# Mutating a minibinder against a DUF4242 domain

The surface this binder covered was a stretch of β-strands carrying hydrophobic side chains, bordered by loops and by helices rich in charged residues. It belongs to a DUF4242 domain-containing protein from Alphaproteobacteria bacterium TMED194. All structures and binding outcomes here were computed, not measured.

Target sequence: MKHFICTHTFHSEDTKKAYFEDNKDITSKEWFASVEGEKVKCIQHWLGDQDFWFCHWIAESENQIHEKLEAIGADKLFLTMAQEMGVYATSDEPNKKLYS

Starting binder, 78 residues: MTVEEAIKNGTEEEVEAKIEELVRGSREREEKYELKYPVMKRLARKMAEANGFASEDEIFLYFLRKFAKRMAYVAAKQ

Here is the predicted structure of the unmutated complex.
Amino acid sequence: MKHFICTHTFHSEDTKKAYFEDNKDITSKEWFASVEGEKVKCIQHWLGDQDFWFCHWIAESENQIHEKLEAIGADKLFLTMAQEMGVYATSDEPNKKLYS
Amino acid sequence: MTVEEAIKNGTEEEVEAKIEELVRGSREREEKYELKYPVMKRLARKMAEANGFASEDEIFLYFLRKFAKRMAYVAAKQ
């Protein structure tokens, strides 16, 4: 499984409004479940004050991220640019070799 | 120029020409390109404004190369 940082921006103000209306009552558990599949999942979602945001995905391939988002209709609402990250590190794994 | 060559080494014009070739004849792929082209350009501008070490043109070219790779995959799957 590979790690990706995905950058997202809404196609328009209309798709942004539709997205938040559709998801106004969604919980974190429900949101992450909606993007999980056998070989793809989103594990972190970061929304800031910029006109774009980021998510951390784990997937077998970049195309599985696009396919999952297409399957749930998200591709019609926002653009996604996935970038594979060769190093993933967390403070919860203090003994993992950081660089290869 | 192949799609692999365009992804690796293509200029903006070369990558755009390859994308147009990959989407030609598919309404679905043409519609995706028409929708996403200006959005990729807007995103590249916004990221360059928020990030002081990368240029808008470099970010946009990276997005075009990613889009070309996706369209090649979709075309090959169909």

The binder's third helix lay across target T7, T9, H11, F52, L79 and M81, while its fourth reached the target helix bearing N63, H66, E67 and E70. In each round, a script mutated the baseline, meaning the best design so far. Mutations always refer to the binder.

## Round 1: F63Y

F63Y was expected to enhance affinity, and it entered the baseline. On the fourth helix, tyrosine packed against target M81 as phenylalanine had, and binder L43 gained contact with target L79. The added hydroxyl had no evident partner, so a subtle packing adjustment may have been responsible.

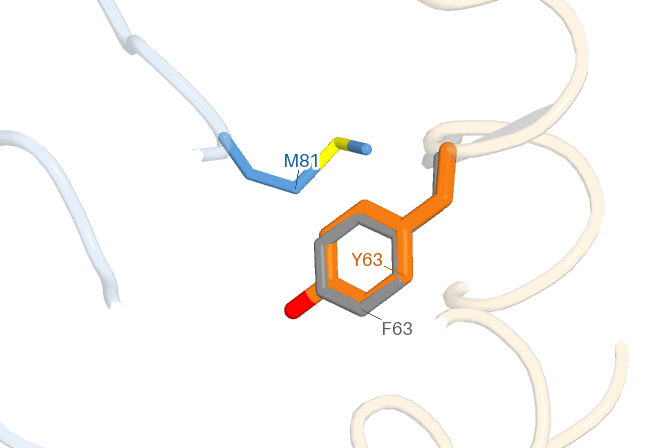
F63Y beside target M81, with the old side chain in gray, the new one in orange and the target in blue. Each close-up shows one of several predicted models, with close polar atoms joined by dashes; a bond that most other predictions lack is treated as absent in the text.

## Round 2: K32R + R70N

K32R + R70N was expected to hurt badly and was discarded. No reliable binding arrangement emerged. Binder K32 had formed salt bridges with target E70 and D75, while binder R70 had engaged target N63, H66 and E70. Asparagine lacks arginine's reach and charge, a plausible cause, though the mutations were not separated.

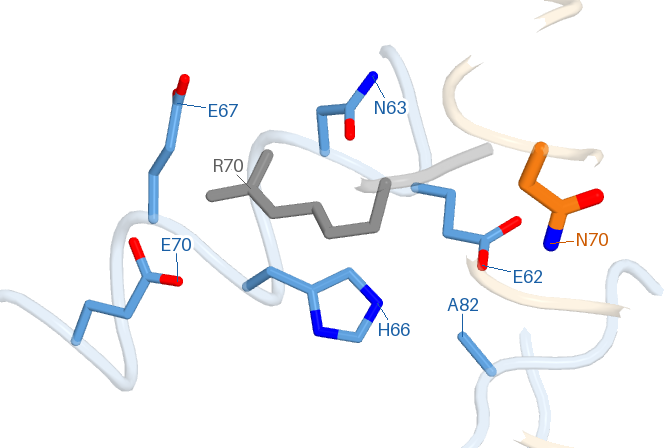
R70N overlaid on the earlier pose, near target N63, H66 and E70.

## Round 3: R42Y + K66L + K77L

A large drop in affinity was predicted for R42Y + K66L + K77L, which was set aside. The model could not place this binder with confidence. Binder R42 had hydrogen-bonded to the backbone of target F10 and H11, K66 to that of target A82, and the lysines had paired with target E62 and E67. Removing so much positive charge probably left those acids and carbonyls poorly served.

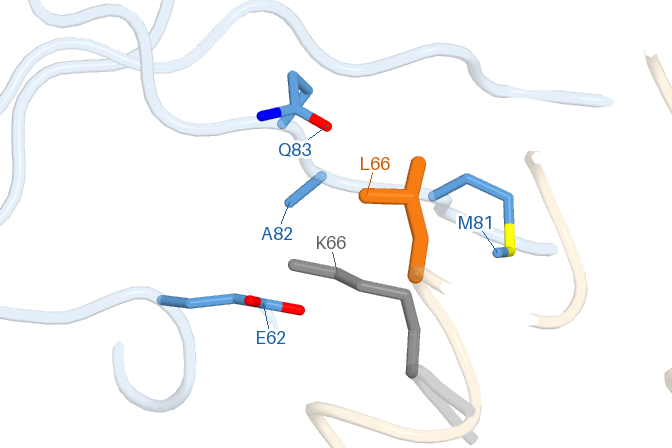
K66L near target E62, M81, A82 and Q83.

## Round 4: V39K + Y62T

V39K + Y62T was expected to reduce affinity sharply, leaving the baseline unchanged. Its docking was uncertain. Binder V39 had nestled against target H11 and L79, where a long, charged lysine might fit poorly. Binder Y62 had only grazed target A82 and Q83, making it the less likely culprit.

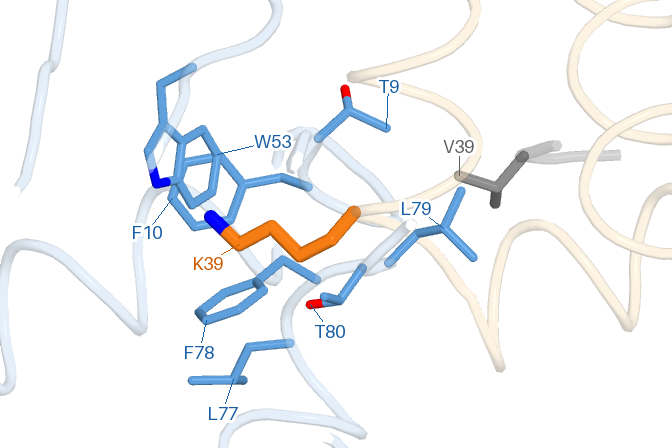
V39K superimposed on the earlier pose, near target T9, F10 and L79.

## Round 5: K8R + A50V

K8R + A50V was expected to help, and both were carried forward. Position 8, on the first helix, had no stable target contact before or after. At position 50, valine rested on target F52 as alanine had. Its larger hydrophobic surface may have covered the ring better, but neither mutation was tried alone.

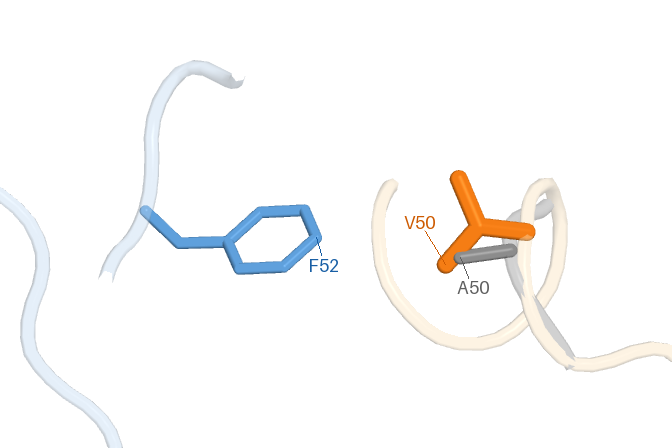
A50V beside target F52.

## Round 6: V39T + K46N

V39T + K46N was expected to hurt considerably and was not kept. Binder T39 preserved valine's packing and added a hydrogen bond to target H11. Binder N46 traded lysine's salt bridge with target D51 for a hydrogen bond, while binder R42 took up the charge pairing. However, binder K32 and K36 lost their salt bridges to target D75, and binder M40 left target M81, possibly outweighing the gains.

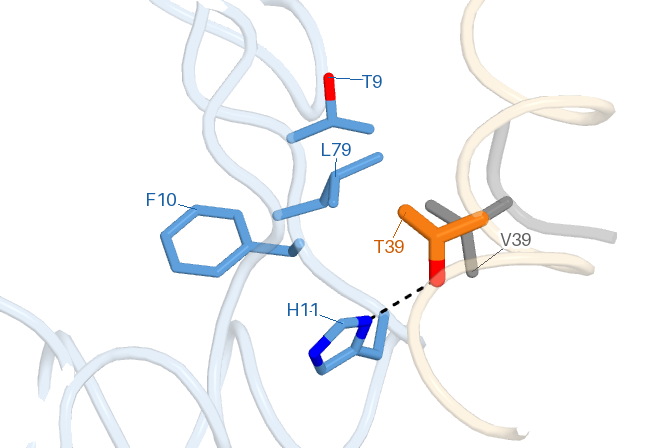
V39T among target T9, F10, H11 and L79.

## Round 7: K36Y + V39T + K46N

Affinity was expected to rise with K36Y + V39T + K46N, and all three joined the baseline. Only K36Y distinguished this design from the previous round's, so tyrosine made the difference in this setting. It gave up lysine's salt bridge to target D75 but still packed on target H11 and L79, perhaps more snugly with its broad ring. Binder T39 and N46 again hydrogen-bonded to target H11 and D51, and binder R42 gained bonds to target T9 and D51.

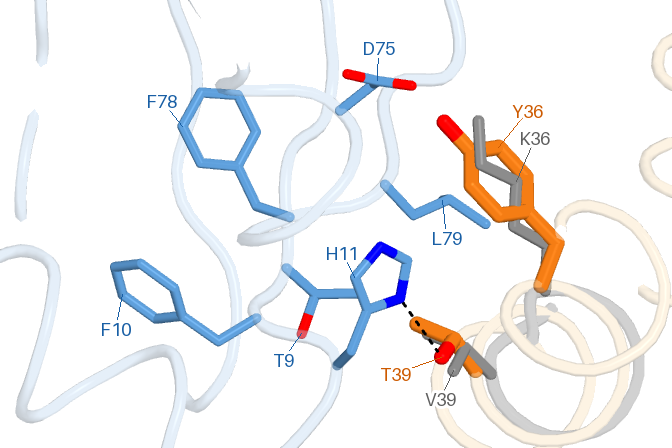
V39T and K36Y near target H11, D75 and L79.

## Round 8: L35E + V50A

L35E + V50A was expected to reduce affinity greatly and was dropped. Binder positions 35 and 50 still touched target H11 and F52, so the contacts alone did not explain it. Glutamate may have been repelled by nearby target D75, and alanine offered less hydrophobic surface.

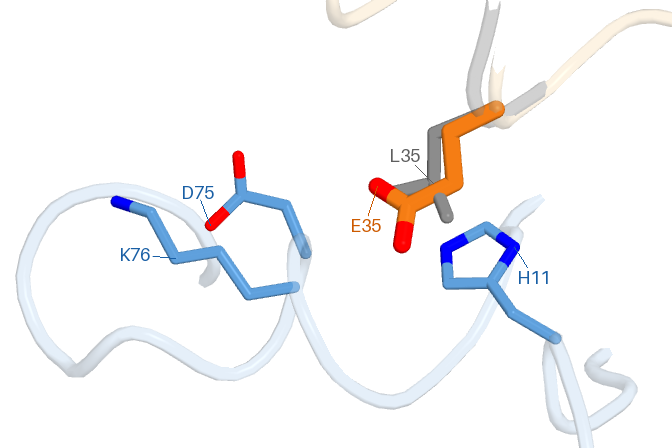
L35E near target H11, D75 and K76.

## Round 9: T39Q + V50L + Y63L

The prediction for T39Q + V50L + Y63L was a steep loss of affinity, so the baseline stayed. The leucines kept contact with target F52 and M81, and binder Y62 settled against target M81 and Q83. Binder Q39 hydrogen-bonded to the backbone of target H11, while binder R42 lost its own bond there and binder M40 slipped off target M81. The longer glutamine may have crowded its neighbours.

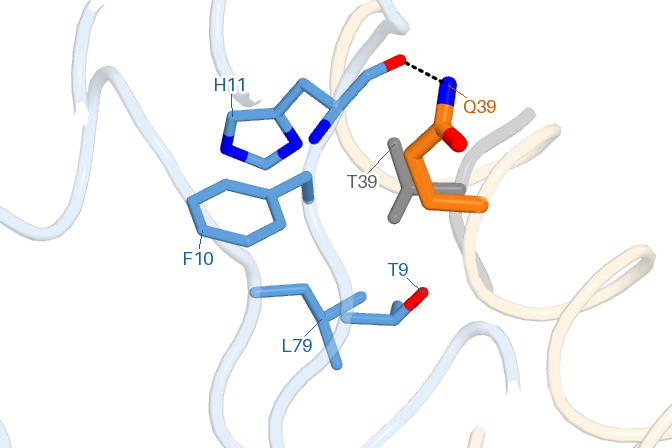
T39Q beside target T9, F10, H11 and L79.

## Round 10: N9T

N9T was expected to make no real difference and was not adopted. Neither side chain at this position on the binder's first helix made lasting contact with the target.

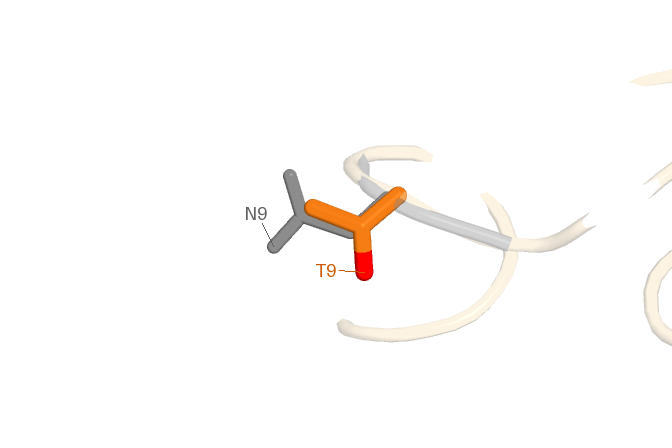
N9T, with no target residue close enough to draw.

## Round 11: L35E + T39V + Y63F

L35E + T39V + Y63F was expected to hurt severely, and none was retained. Binder E35 merely brushed target H11 and K76, and valine could not make threonine's hydrogen bond to H11. Binder F63 still met target M81, but binder M40 and K66 lost packing on target L79 and M81, respectively. Both designs containing L35E fared poorly, which cast suspicion on it without isolating it.

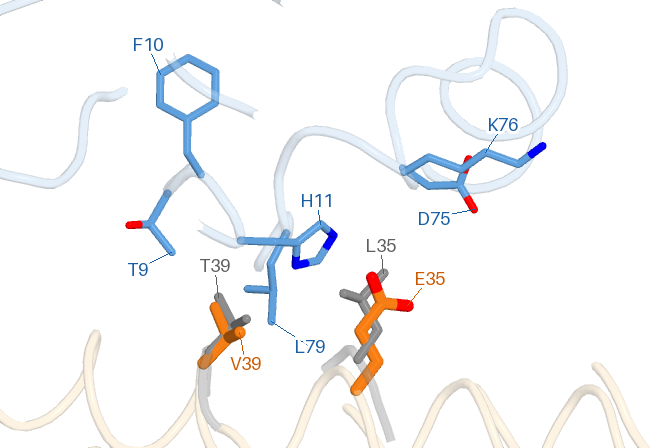
T39V and L35E near target H11, D75, K76 and L79.

## Round 12: L43R

L43R was expected to reduce affinity and was rejected. Leucine had sat against target T7, T9 and F52, whereas arginine lost T7. Binder R42 also lost its hydrogen bond to target T9, and binder N46 let go of target D51 and F52. The long side chain apparently disturbed the surrounding polar network.

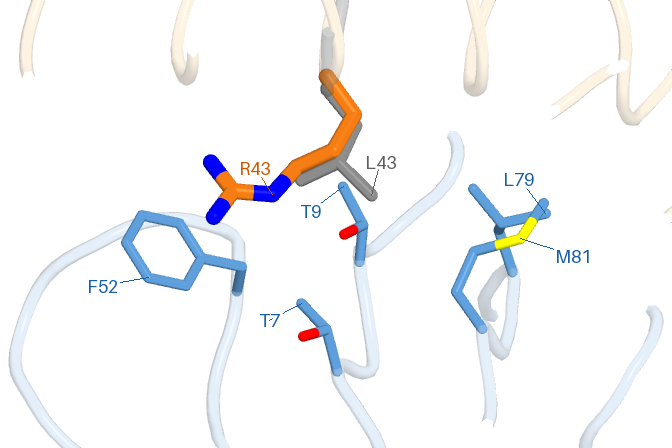
L43R among target T7, T9, F52, L79 and M81.

## Round 13: M47Q + Y62L

Predicted affinity was essentially unchanged by M47Q + Y62L, so the baseline stood. Glutamine, similar in length to methionine, still lay against target F52. Leucine gave up only tyrosine's faint contact with target Q83.

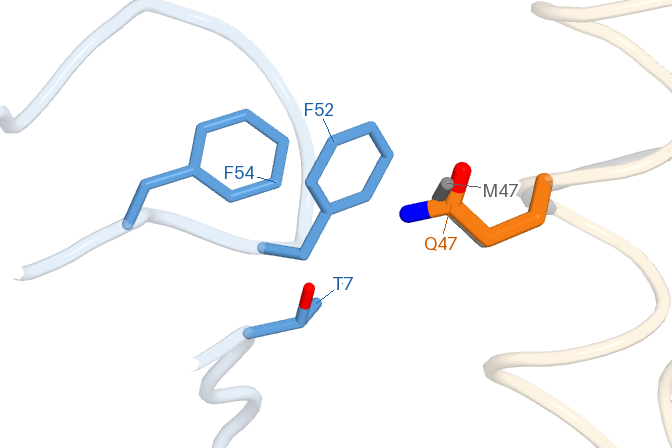
M47Q near target T7, F52 and F54.

## Round 14: R70S

R70S was expected to hurt and went no further. Arginine had hydrogen-bonded to target N63, leaned on H66 and formed a salt bridge with E70. Serine held none of these, suggesting that this position needed length and positive charge.

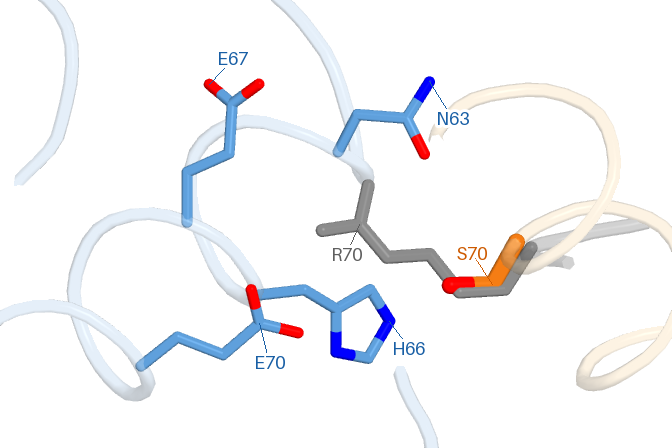
R70S facing target N63, H66, E67 and E70.

## Round 15: M40Q + R42M + Y63V

M40Q + R42M + Y63V was expected to weaken binding drastically and was abandoned. No dependable model of the complex resulted. Methionine could not supply binder R42's bonds to target T9, F10, H11 and D51, while the other mutations made the cover over target L79 and M81 more polar or smaller. Any of these could have contributed.

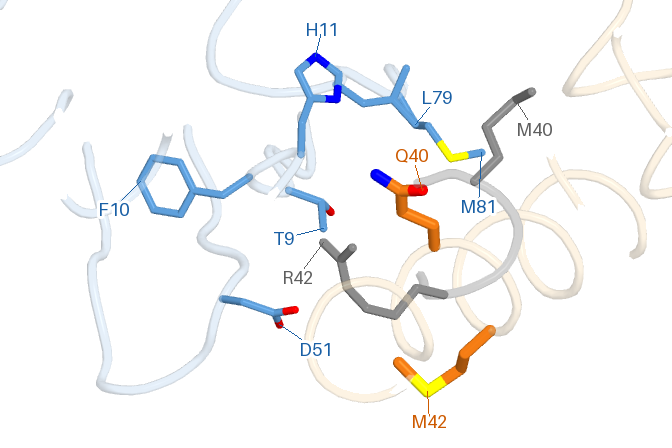
M40Q and R42M near target T9, H11, D51, L79 and M81.

## Round 16: G52P + Y62S

G52P + Y62S was expected to enhance affinity and became the baseline. Neither new residue held a target contact, and tyrosine had scarcely reached target Q83. Binder V50 even lost its packing on target F52, and binder K66 its salt bridge to target E62. The contacts did not account for the gain, though proline may have stiffened the binder's loop.

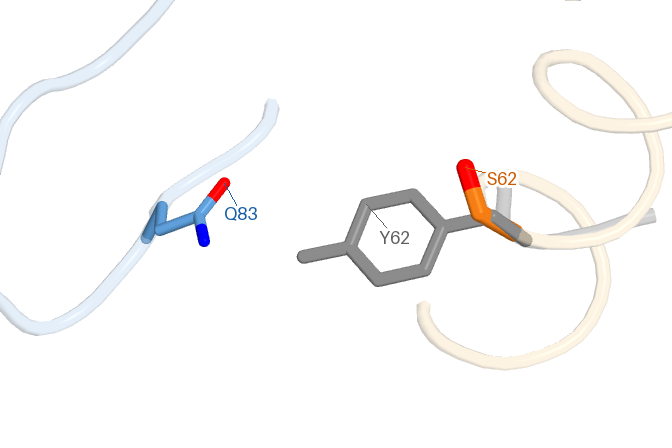
Y62S near target Q83.

## Round 17: L43M

Lower affinity was expected from L43M, and leucine stayed. Methionine kept target T7 and T9 and reached H8, L79 and M81, but lost F52. Binder K66 regained target E62, yet binder R42 lost its hydrogen bond to target T9, as it had with L43R. Compact, branched leucine seemed to fit better than either longer chain.

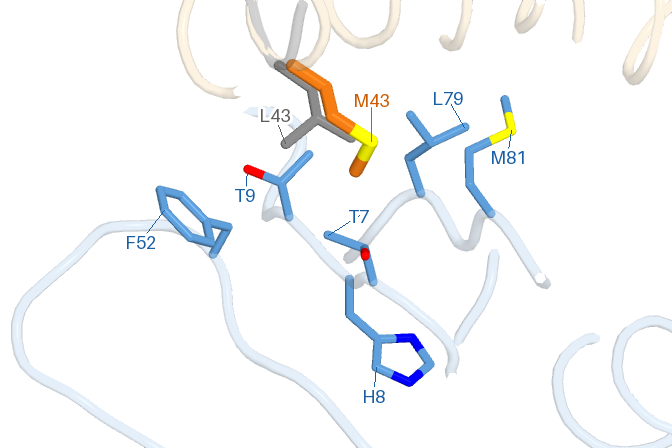
L43M among target T7, H8, T9, F52, L79 and M81.

## What this target wants from a binder

The best design came from round 16 and carried K8R + K36Y + V39T + K46N + A50V + G52P + Y62S + F63Y. Its interface was confidently modelled, and it was expected to bind far better than the starting design.

Final binder: MTVEEAIRNGTEEEVEAKIEELVRGSREREEKYELYYPTMKRLARNMAEVNPFASEDEIFLSYLRKFAKRMAYVAAKQ

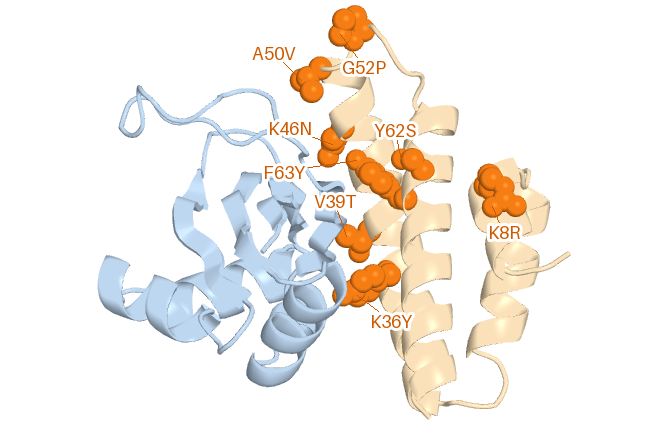
The final complex, with the target in pale blue, the binder in pale orange and mutated side chains as orange spheres.

The predictions favored hydrophobic and aromatic cover at the centre: binder L35 and Y36 against target H11, Y36, M40 and Y63 over target L79 and M81, and L43 against target T7, T9 and F52. Small, polar T39 and N46 supplied hydrogen bonds to target H11 and D51, but were favored only alongside Y36.

Around the edge, they favored long, positive side chains. Binder R42 tied together target T9, D51 and the nearby backbone, K66 reached the backbone of target A82, and K32, R70 and K77 paired with the target's acidic helices. Binder positions 9, 47 and 62 appeared tolerant.

The clearest things to avoid, by these predictions, were shortening R70 and lengthening L43. Glutamate at 35, long side chains at 39 and replacements for R42 also looked unfavorable, though each was seen only in combination.